Nanobody substitutions against the ribosomal protein bS6

The target is small ribosomal subunit protein bS6 from Chloroflexota, and the sequence shown may be one domain of it: MKQYELVIVISPEVDQENSDKIINNLSTLVNSNEGTIEDWDRWGMRKLAYPINKFREGNYASSLINIDPAKVTTIEGNIRSNEDILRHLLTTKD
The binder is a nanobody, and this is the starting design: QVKLQESGGGLVQPGGSLRLSCASSVPVSRFLDMGWYRQAPGKQRELVAGISYEGDAYYADSVKGRFTISRDDAKNTVFLQMNSLTTEDTAVYYCNAILARGGGEYDYWGQGTQVTVSS

Structure prediction before any mutation:
Amino acid sequence: MKQYELVIVISPEVDQENSDKIINNLSTLVNSNEGTIEDWDRWGMRKLAYPINKFREGNYASSLINIDPAKVTTIEGNIRSNEDILRHLLTTKD
Amino acid sequence: QVKLQESGGGLVQPGGSLRLSCASSVPVSRFLDMGWYRQAPGKQRELVAGISYEGDAYYADSVKGRFTISRDDAKNTVFLQMNSLTTEDTAVYYCNAILARGGGEYDYWGQGTQVTVSS
């Protein structure tokens, strides 16, 4: 088990209801892989250093995750498959 | 205190190459993404290239096939390899980074490095 910080950037075209679904699905995925995830902190609309699919900004959210490092590939694979998540960062907390 | 410092600029002949570096005072793994911008005299600052946390790269149409952005987490540095330079590439080049954190300043710029392409 290691602690990670997860930051995601959700497309600005995604409304609040679907944004909540994205976040809840990630929390469920972490739990189903025997991890724990803390409450999400929503940072709001923020710029990107360069545009993704014409978007110059997106909705940032973050959480802390405790999970087996062997399961990280599964978490990141799910994130990459979601076209509504423009970018993410998953790094060890320390 | 996050600081970005560009280096590697200078005078080069048309057709030549330069490699720019952007050194960071914090690990580059803490940035969501980073980019290189340039500003020629009398023009607005424009995006040249960007790189994400996962290493995906973006290039402006004017530099595709000539420039390559990369990152080296061990050196806390992002690079811009510039090949086949033309006088149109003459500008001050700036490094930009977005720090992945909730509060406080998150958008950082270096002071710039001059690139001059001239015979």
């Amino acid at each position: 088990m290691k602690q990670y910080e997860l930051v995601i950037v959700i497309s600005p075209e995604v409304d609040q209801e679907n944004s909540d679904k994205i976040i809840n699905n990630l929390s469920t995925l972490v739990n189903s892989n025997e991890g724990t995830i803390e409450d999400w902190d929503r940072w709001g609309m923020r710029k990107l250093a360069y545009p993704i699919n014409k978007f110059r900004e997106g909705n940032y959210a973050s959480s802390l995750i405790n999970i087996d490092p062997a399961k990280v590939t599964t978490i990141e694979g799910n994130i990459r498959s979601n076209e509504d998540i423009l970018r993410h960062l998953l790094t060890t907390k320390d | 205190q996050v600081k970005l410092q560009e280096s590697g600029g200078g005078l080069v002949q048309p057709g030549g190459s330069l490699r720019l570096s952007c050194a960071s005072s914090v690990p580059v793994s803490r940035f969501l993404d980073m980019g290189w911008y340039r500003q020629a005299p009398g023009k607005q600052r424009e995006l040249v290239a960007g790189i994400s946390y996962e290493g995906d790269a973006y290039y402006a149409d004017s530099v595709k096939g000539r420039f390559t952005i990369s990152r080296d987490d061990a050196k806390n540095t992002v690079f811009l390899q510039m090949n086949s330079l033309t006088t149109e590439d003459t500008a001050v080049y700036y490094c930009n980074a977005i720090l992945a954190r909730g509060g406080g300043e998150y958008d950082y710029w270096g002071q710039g490095t001059q690139v001059t392409v001239s015979s």
Everything said here about structure and binding is a computed prediction; nothing has been measured in an assay.

1. In the presence of Leu32 to Arg, predicted binding to the target appears strongly diminished. Position 32 is in the binder's CDR1. In the starting design, which is our first parent, Leu32 packs against the target's Val9, Tyr60, Arg87 and His88. The model cannot place the replacement arginine with any confidence, so no new contact can be claimed for it. A likely reason is charge: arginine brings a positive group to a spot that held a greasy side chain, with the target's own Arg87 close by. The parent keeps Leu32.

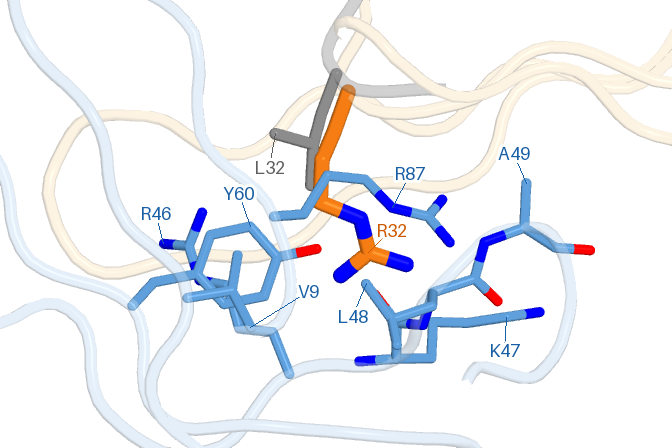
Leu32 to Arg, with the variant laid onto the earlier design's pose: old side chain gray, new one orange, and target residues including Val9, Tyr60 and Arg87 in blue. These views use one predicted model apiece and draw its polar contacts as dashes; the text follows the consensus of the predictions, so the two can differ.

2. Here Tyr106 to Gln, in CDR3, is examined. Predicted binding to the target is greatly diminished by it. In the parent, Tyr106 packs on the target's Arg46. Gln106 still packs there and even adds a hydrogen bond to Arg46, while the binder's Ala100 picks up packing on Val7. On contacts alone, then, the candidate looks no poorer. What has gone is the aromatic ring, and losing its broad surface may cost more than the new hydrogen bond returns. Tyr106 stays in the parent.

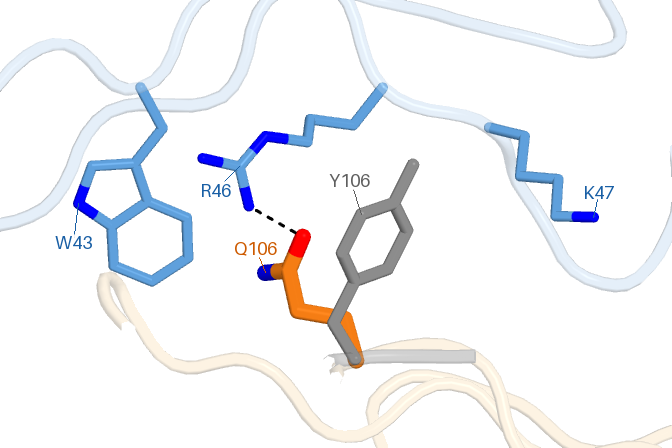
Tyr106 to Gln, beside the target's Trp43, Arg46 and Lys47.

3. Introducing Glu54 to Gly in CDR2 together with Asp107 to Glu in CDR3 is predicted to raise binding to the target. Before the change, Glu54 forms a salt bridge with the target's Arg80 and packs on Arg80 and His88, but it also sits near Glu76, which carries the same negative charge. Gly54 makes only slight contact with Arg80 and His88. Asp107 has a salt bridge with Lys47, and Glu107 holds no steady contact at all. So two salt bridges go and the prediction still improves. Relief from the repulsion at Glu76 may contribute, but the two substitutions arrive together and neither can be credited alone. Both are carried forward, and this design becomes the parent.

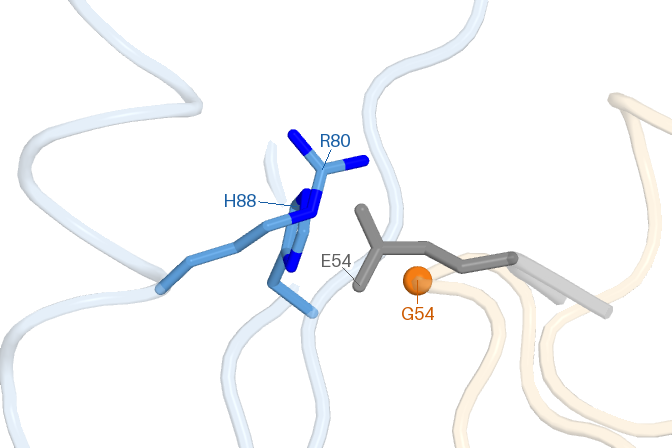
Glu54 to Gly, near the target's Arg80 and His88.

4. Next, Tyr53 to Arg in CDR2 with Gly102 to Asp in CDR3. Predicted call: the pair sharply reduces binding. In the parent, Tyr53 packs on the target's Glu76, His88, Leu89 and Leu90, and its side chain hydrogen-bonds to Glu76 and to the backbone of Leu90. Arg53 gains a salt bridge with Glu76 but packs only on Leu89. Asp102 keeps the backbone hydrogen bond to Glu5 and finds a salt bridge with Lys93, yet its negative charge now lies close to that of Glu5. One reading is that the new salt bridges do not make up for the lost tyrosine contacts, though the pair cannot be separated. The parent is unchanged.

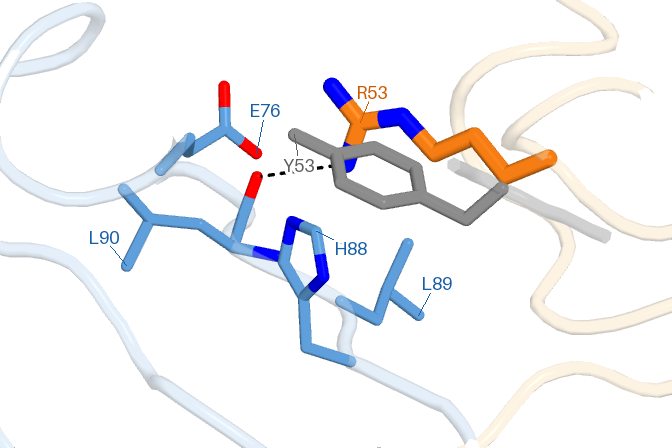
Tyr53 to Arg, with the target's Glu76, His88, Leu89 and Leu90.

5. Predicted binding to the target under Tyr53 to Phe is severely impaired. This is the same CDR2 position, now changed alone and by very little: phenylalanine is tyrosine without the hydroxyl. Phe53 still packs on His88, Leu89 and Leu90. The hydrogen bonds to Glu76 and to the backbone of Leu90 are gone, and so is the packing on Glu76. The inference is that the ring is not enough here and that the polar hydroxyl matters too. Tyr53 stays.

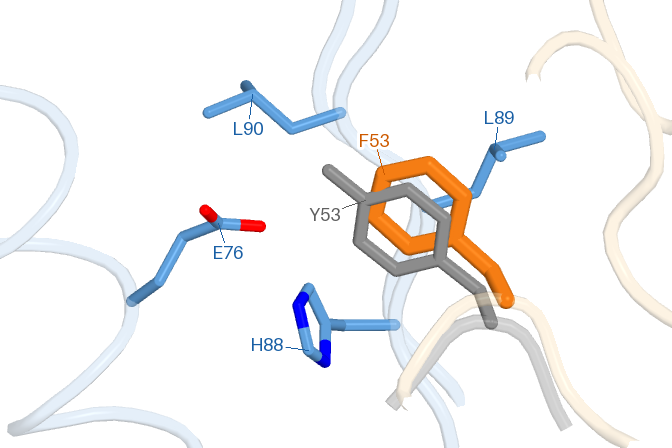
Tyr53 to Phe, with the target's Glu76, His88, Leu89 and Leu90.

6. With Arg101 to Thr, the binder is expected to bind about as tightly as the parent. Arg101 is in CDR3, and in the parent its positive charge lies near that of the target's Lys93. Thr101 removes that clash of charges and makes a hydrogen bond to Glu5. Both changes sound helpful, yet the prediction hardly moves, and the contacts do not say why. The substitution is not carried forward.

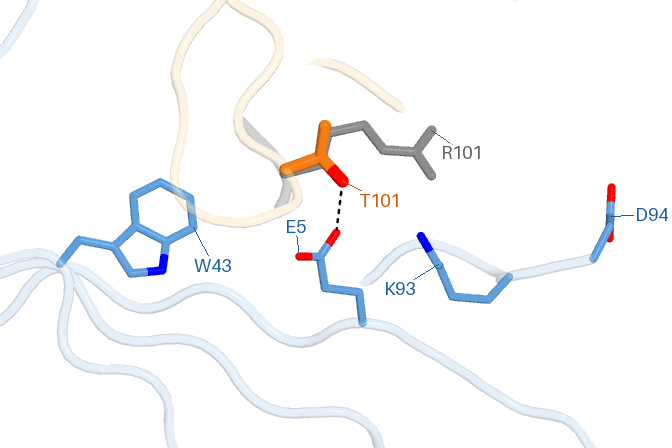
Arg101 to Thr, near the target's Glu5, Trp43, Lys93 and Asp94.

7. In the presence of Gly50 to Ala in CDR2 and Ala100 to Ser in CDR3, predicted binding appears diminished. Gly50 only grazes the target's Tyr50 in the parent, whereas Ala50 packs on it. Ser100 packs on Trp43 just as Ala100 does. The losses are next door: Ile51 and Ser52 give up their backbone hydrogen bonds to Tyr50, and Asp33 no longer packs on Ala49. Perhaps even one added methyl group at position 50 crowds this stretch, but the serine came along too, so that remains a guess. The parent keeps Gly50 and Ala100.

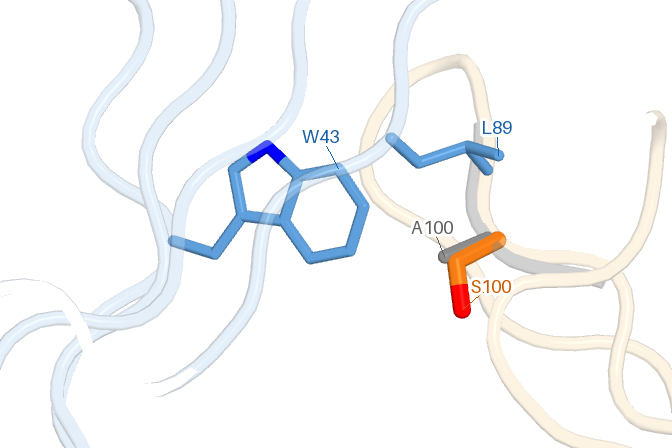
Ala100 to Ser, near the target's Trp43 and Leu89.

8. Here Ile51 to Phe is examined. Predicted binding to the target is greatly diminished by it. Ile51 sits in CDR2, and its contact in the parent is a hydrogen bond from its backbone to the target's Tyr50. Phe51 is not placed with confidence, so that contact can no longer be counted on. Phenylalanine is bulkier than isoleucine, and the likely trouble is fitting it in without disturbing the loop. Ile51 stays.

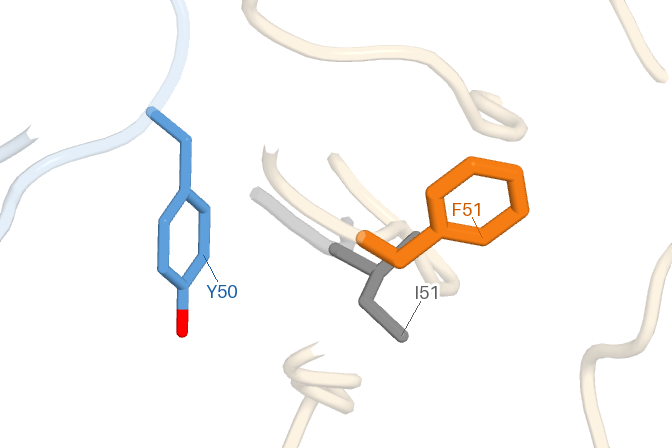
Ile51 to Phe, near the target's Tyr50.

9. Introducing Gly54 to Asp in CDR2 and Arg101 to Tyr in CDR3 is predicted to leave binding to the target roughly intact. Asp54 recovers what Glu54 once had, a salt bridge with the target's Arg80 and packing on Arg80 and His88. Tyr101 sheds the positive charge near Lys93 but only brushes Glu5 and Trp43. Meanwhile Leu32 loses its packing on Arg87, and Asp33 loses its packing on Ala49 and Arg87. Gains and losses may simply cancel. Neither substitution is carried forward.

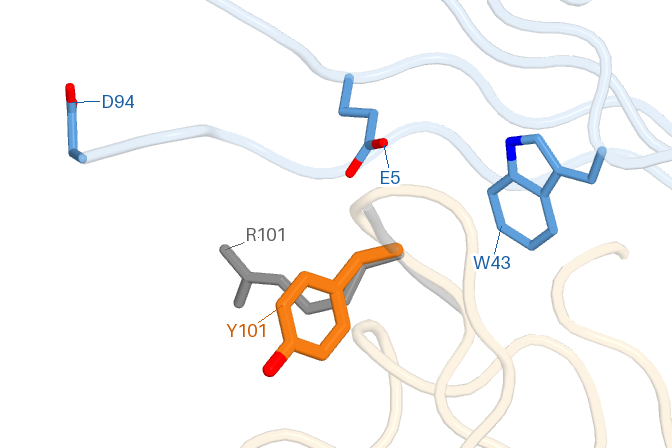
Arg101 to Tyr, near the target's Glu5, Trp43 and Asp94.

10. Now Leu32 to Gln in CDR1 with Ala100 to Leu in CDR3. Predicted call: the pair strongly reduces binding. In the current parent, Leu32 packs on the target's Tyr60, Arg87 and Leu89, and Ala100 packs on Trp43. Neither new side chain is placed with confidence. Glutamine puts a polar group where a greasy one was buried against the target, which may be part of the problem, but the larger side chain at position 100 could be equally to blame. The parent stands.

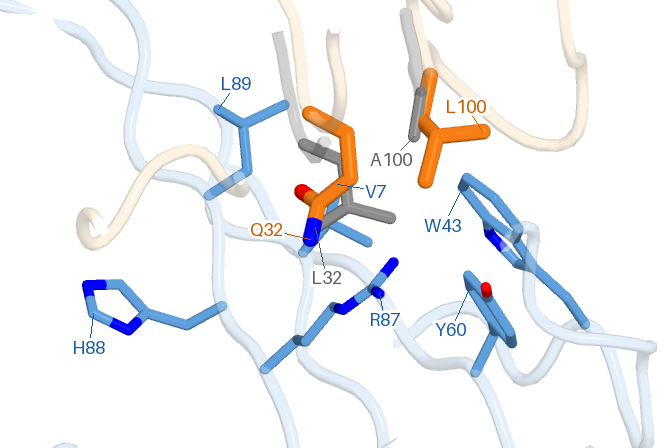
Leu32 to Gln and Ala100 to Leu, with target residues including Trp43, Tyr60, Arg87 and Leu89.

11. Predicted binding to the target under Phe31 to Leu in CDR1 and Gly50 to Ser in CDR2 is severely impaired. Residue 31 touches the target's Leu89 only lightly, before and after. Ser50 packs on the target's Tyr50, where Gly50 merely grazed it. Nearby, Gly35 and Tyr37 gain contacts with Tyr50 and Ala49, while Asp33 loses its hydrogen bond to Tyr50 and its packing on Ala49, and Leu32 loses its packing on Arg87. This tally of gains and losses does not explain so large a drop. The parent keeps Phe31 and Gly50.

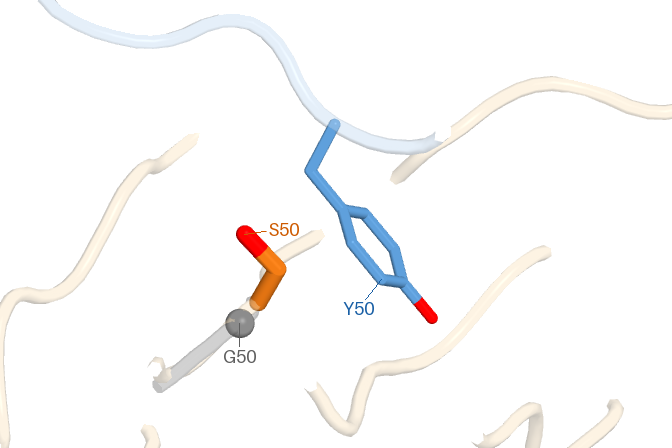
Gly50 to Ser, near the target's Tyr50.

12. With Leu32 to Val in CDR1 and Gly50 to Glu in CDR2, the binder is expected to bind far less tightly. Leu32 has its packing on the target's Tyr60, Arg87 and Leu89 to lose, and Gly50 has little beyond a light touch on Tyr50. Neither Val32 nor Glu50 is placed with confidence. Valine is still greasy, only smaller, so the larger, charged glutamate is a plausible culprit, but this pair cannot settle it. Nothing is carried forward.

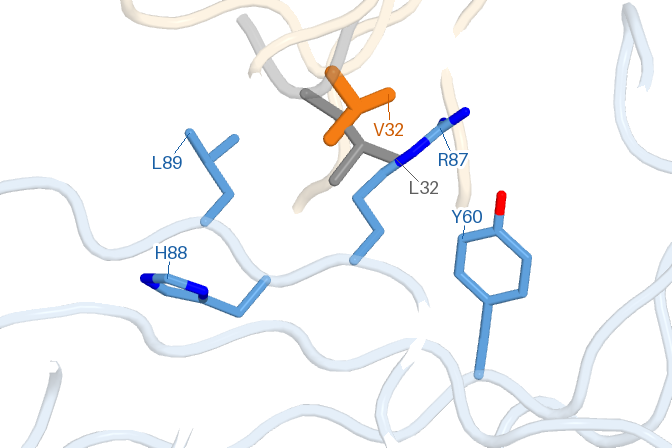
Leu32 to Val, with the target's Tyr60, Arg87, His88 and Leu89.

13. In the presence of Ser29 to Glu in CDR1 and Ser52 to Leu in CDR2, predicted binding appears strongly diminished. Residue 29 stays at the edge, lightly touching the target's Leu89 and Thr91 either way. Ser52 packs on Arg87 and hydrogen-bonds through its backbone to Tyr50; Leu52 packs on Tyr50 instead. Ile98 gains packing on Ala49, but hydrogen bonds from Asp33 and Ile51 to Tyr50 disappear. The loss of polar contacts around Tyr50 may explain the fall, with the blame unassigned between the two substitutions. The parent keeps both serines.

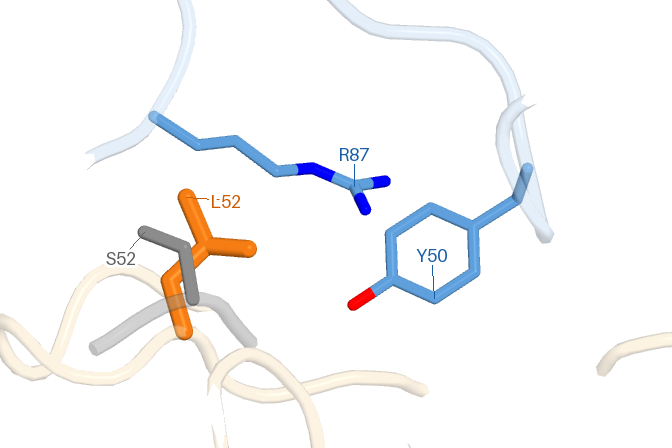
Ser52 to Leu, near the target's Tyr50 and Arg87.

14. Here Tyr58 to Phe is examined. Predicted binding to the target is essentially unaffected by it. Position 58 is in CDR2, and Tyr58 packs on the target's Tyr50 and Pro51. Phe58 packs on the same two residues. Only the hydroxyl has gone, and it had no contact with the target to lose, which fits the flat result. Compare position 53, where the same exchange is predicted to be costly. Tyr58 stays for now.

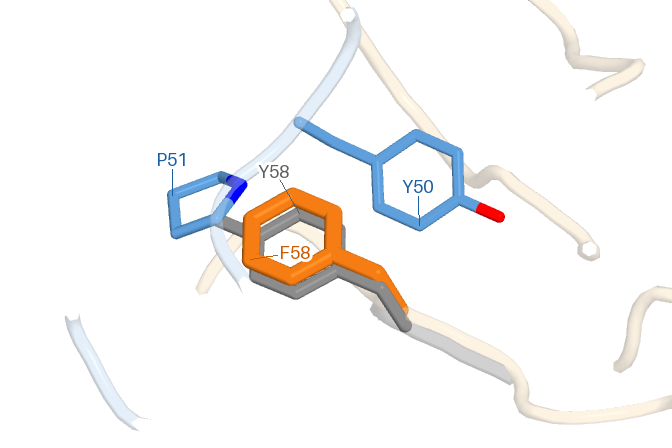
Tyr58 to Phe, near the target's Tyr50 and Pro51.

15. Introducing Ser29 to Glu in CDR1 and Tyr58 to Ser in CDR2 is predicted to lower binding to the target. Glu29 again touches Leu89 and Thr91 only lightly. Ser58 still packs on Tyr50 but no longer reaches Pro51. Elsewhere, Tyr37 gains a hydrogen bond to the backbone of Ala49 and Ile98 packs on Ala49, while Asp33 gives up its packing there. Serine is small and polar, so it offers less surface to Tyr50 and Pro51, which may matter, though Glu29 could share the blame. The parent is unchanged.

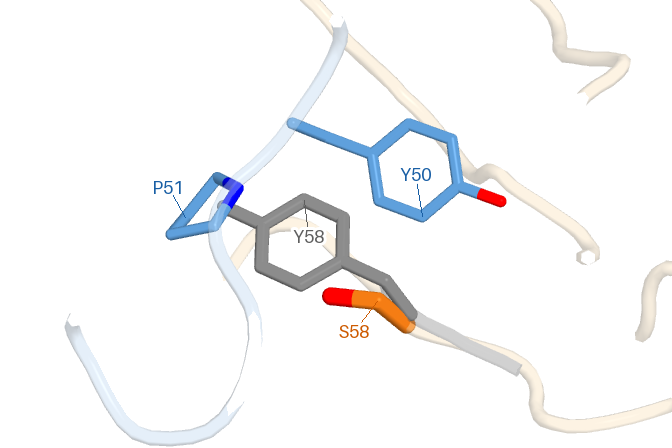
Tyr58 to Ser, near the target's Tyr50 and Pro51.

16. Now Gly104 to Glu, in CDR3. Predicted call: it enhances binding. Gly104 barely meets the target's Trp43, and Glu104 does no more than that. No other contact changes, so the contacts do not explain the gain. The substitution is carried forward, and the parent now has Glu104 alongside Gly54 and Glu107.

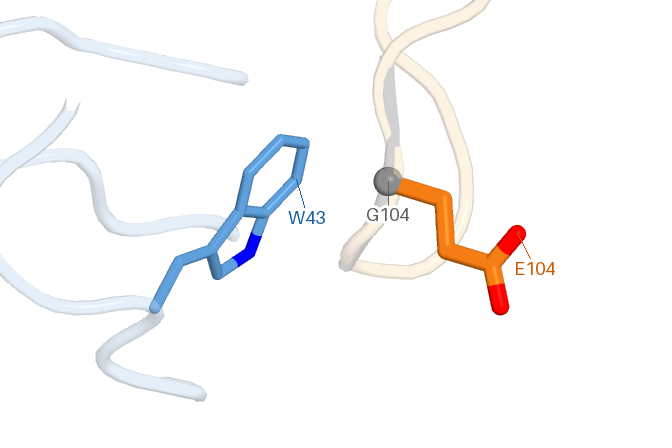
Gly104 to Glu, near the target's Trp43.

17. Predicted binding to the target under Tyr58 to Val in CDR2 and Glu105 to Leu in CDR3 is improved. Val58 keeps the packing on the target's Tyr50 and drops Pro51. Glu105 packs on Tyr60 and hydrogen-bonds to it; Leu105 gives up the hydrogen bond but packs on Trp43, Arg46 and Tyr60. Around them, Tyr37, Ile98 and Ala100 gain contacts, while Asp33 and Ile51 lose some. A greasy side chain suits the aromatic surfaces of Trp43 and Tyr60, a likely part of the gain, though the pair is not separated. Both substitutions are carried forward.

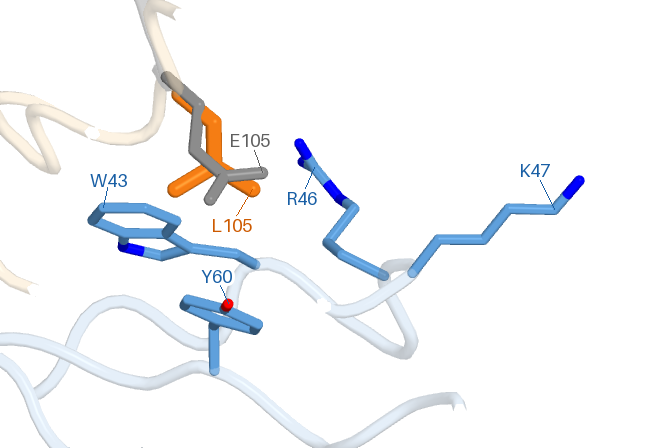
Glu105 to Leu, with the target's Trp43, Arg46, Lys47 and Tyr60.

That last candidate is the best overall, predicted to bind far better than the starting design. It carries Glu54 to Gly, Tyr58 to Val, Gly104 to Glu, Glu105 to Leu and Asp107 to Glu: QVKLQESGGGLVQPGGSLRLSCASSVPVSRFLDMGWYRQAPGKQRELVAGISYGGDAVYADSVKGRFTISRDDAKNTVFLQMNSLTTEDTAVYYCNAILARGGELYEYWGQGTQVTVSS

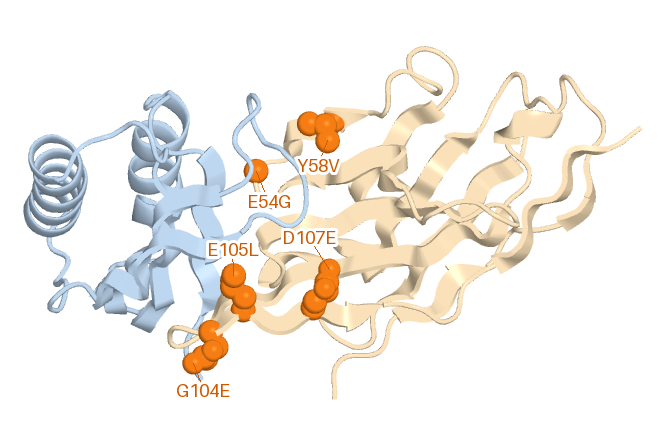
The whole final complex, target pale blue and binder pale orange, with the side chains that differ from the start as orange spheres.

So what does this target want from a binder? The predictions favor a tyrosine at position 53, with both its ring on His88, Leu89 and Leu90 and its hydroxyl bonding to Glu76 and the Leu90 backbone. They favor leucine at 32, against Tyr60 and Leu89; arginine fails there alone, and glutamine and valine fail in pairs. They favor keeping the aromatic Tyr106 by Arg46, and Ile51 beside Tyr50.

Position 50 looks best left as glycine, since alanine, serine and glutamate all appear in weaker candidates, though always with a partner. Position 58 seems to want a side chain with some greasy surface for Tyr50: phenylalanine holds level, valine belongs to an improved pair, and serine to a weaker one. Leucine at 105, facing Trp43 and Tyr60, looks promising with the same caution.

Position 101 is tolerant, and glutamate at 104 helps for reasons the contacts do not show. Finally, be wary of counting salt bridges. Those gained by Arg53 and Asp102 come with a much weaker prediction, the one regained by Asp54 brings no overall gain, and those lost at 54 and 107 accompany an improvement.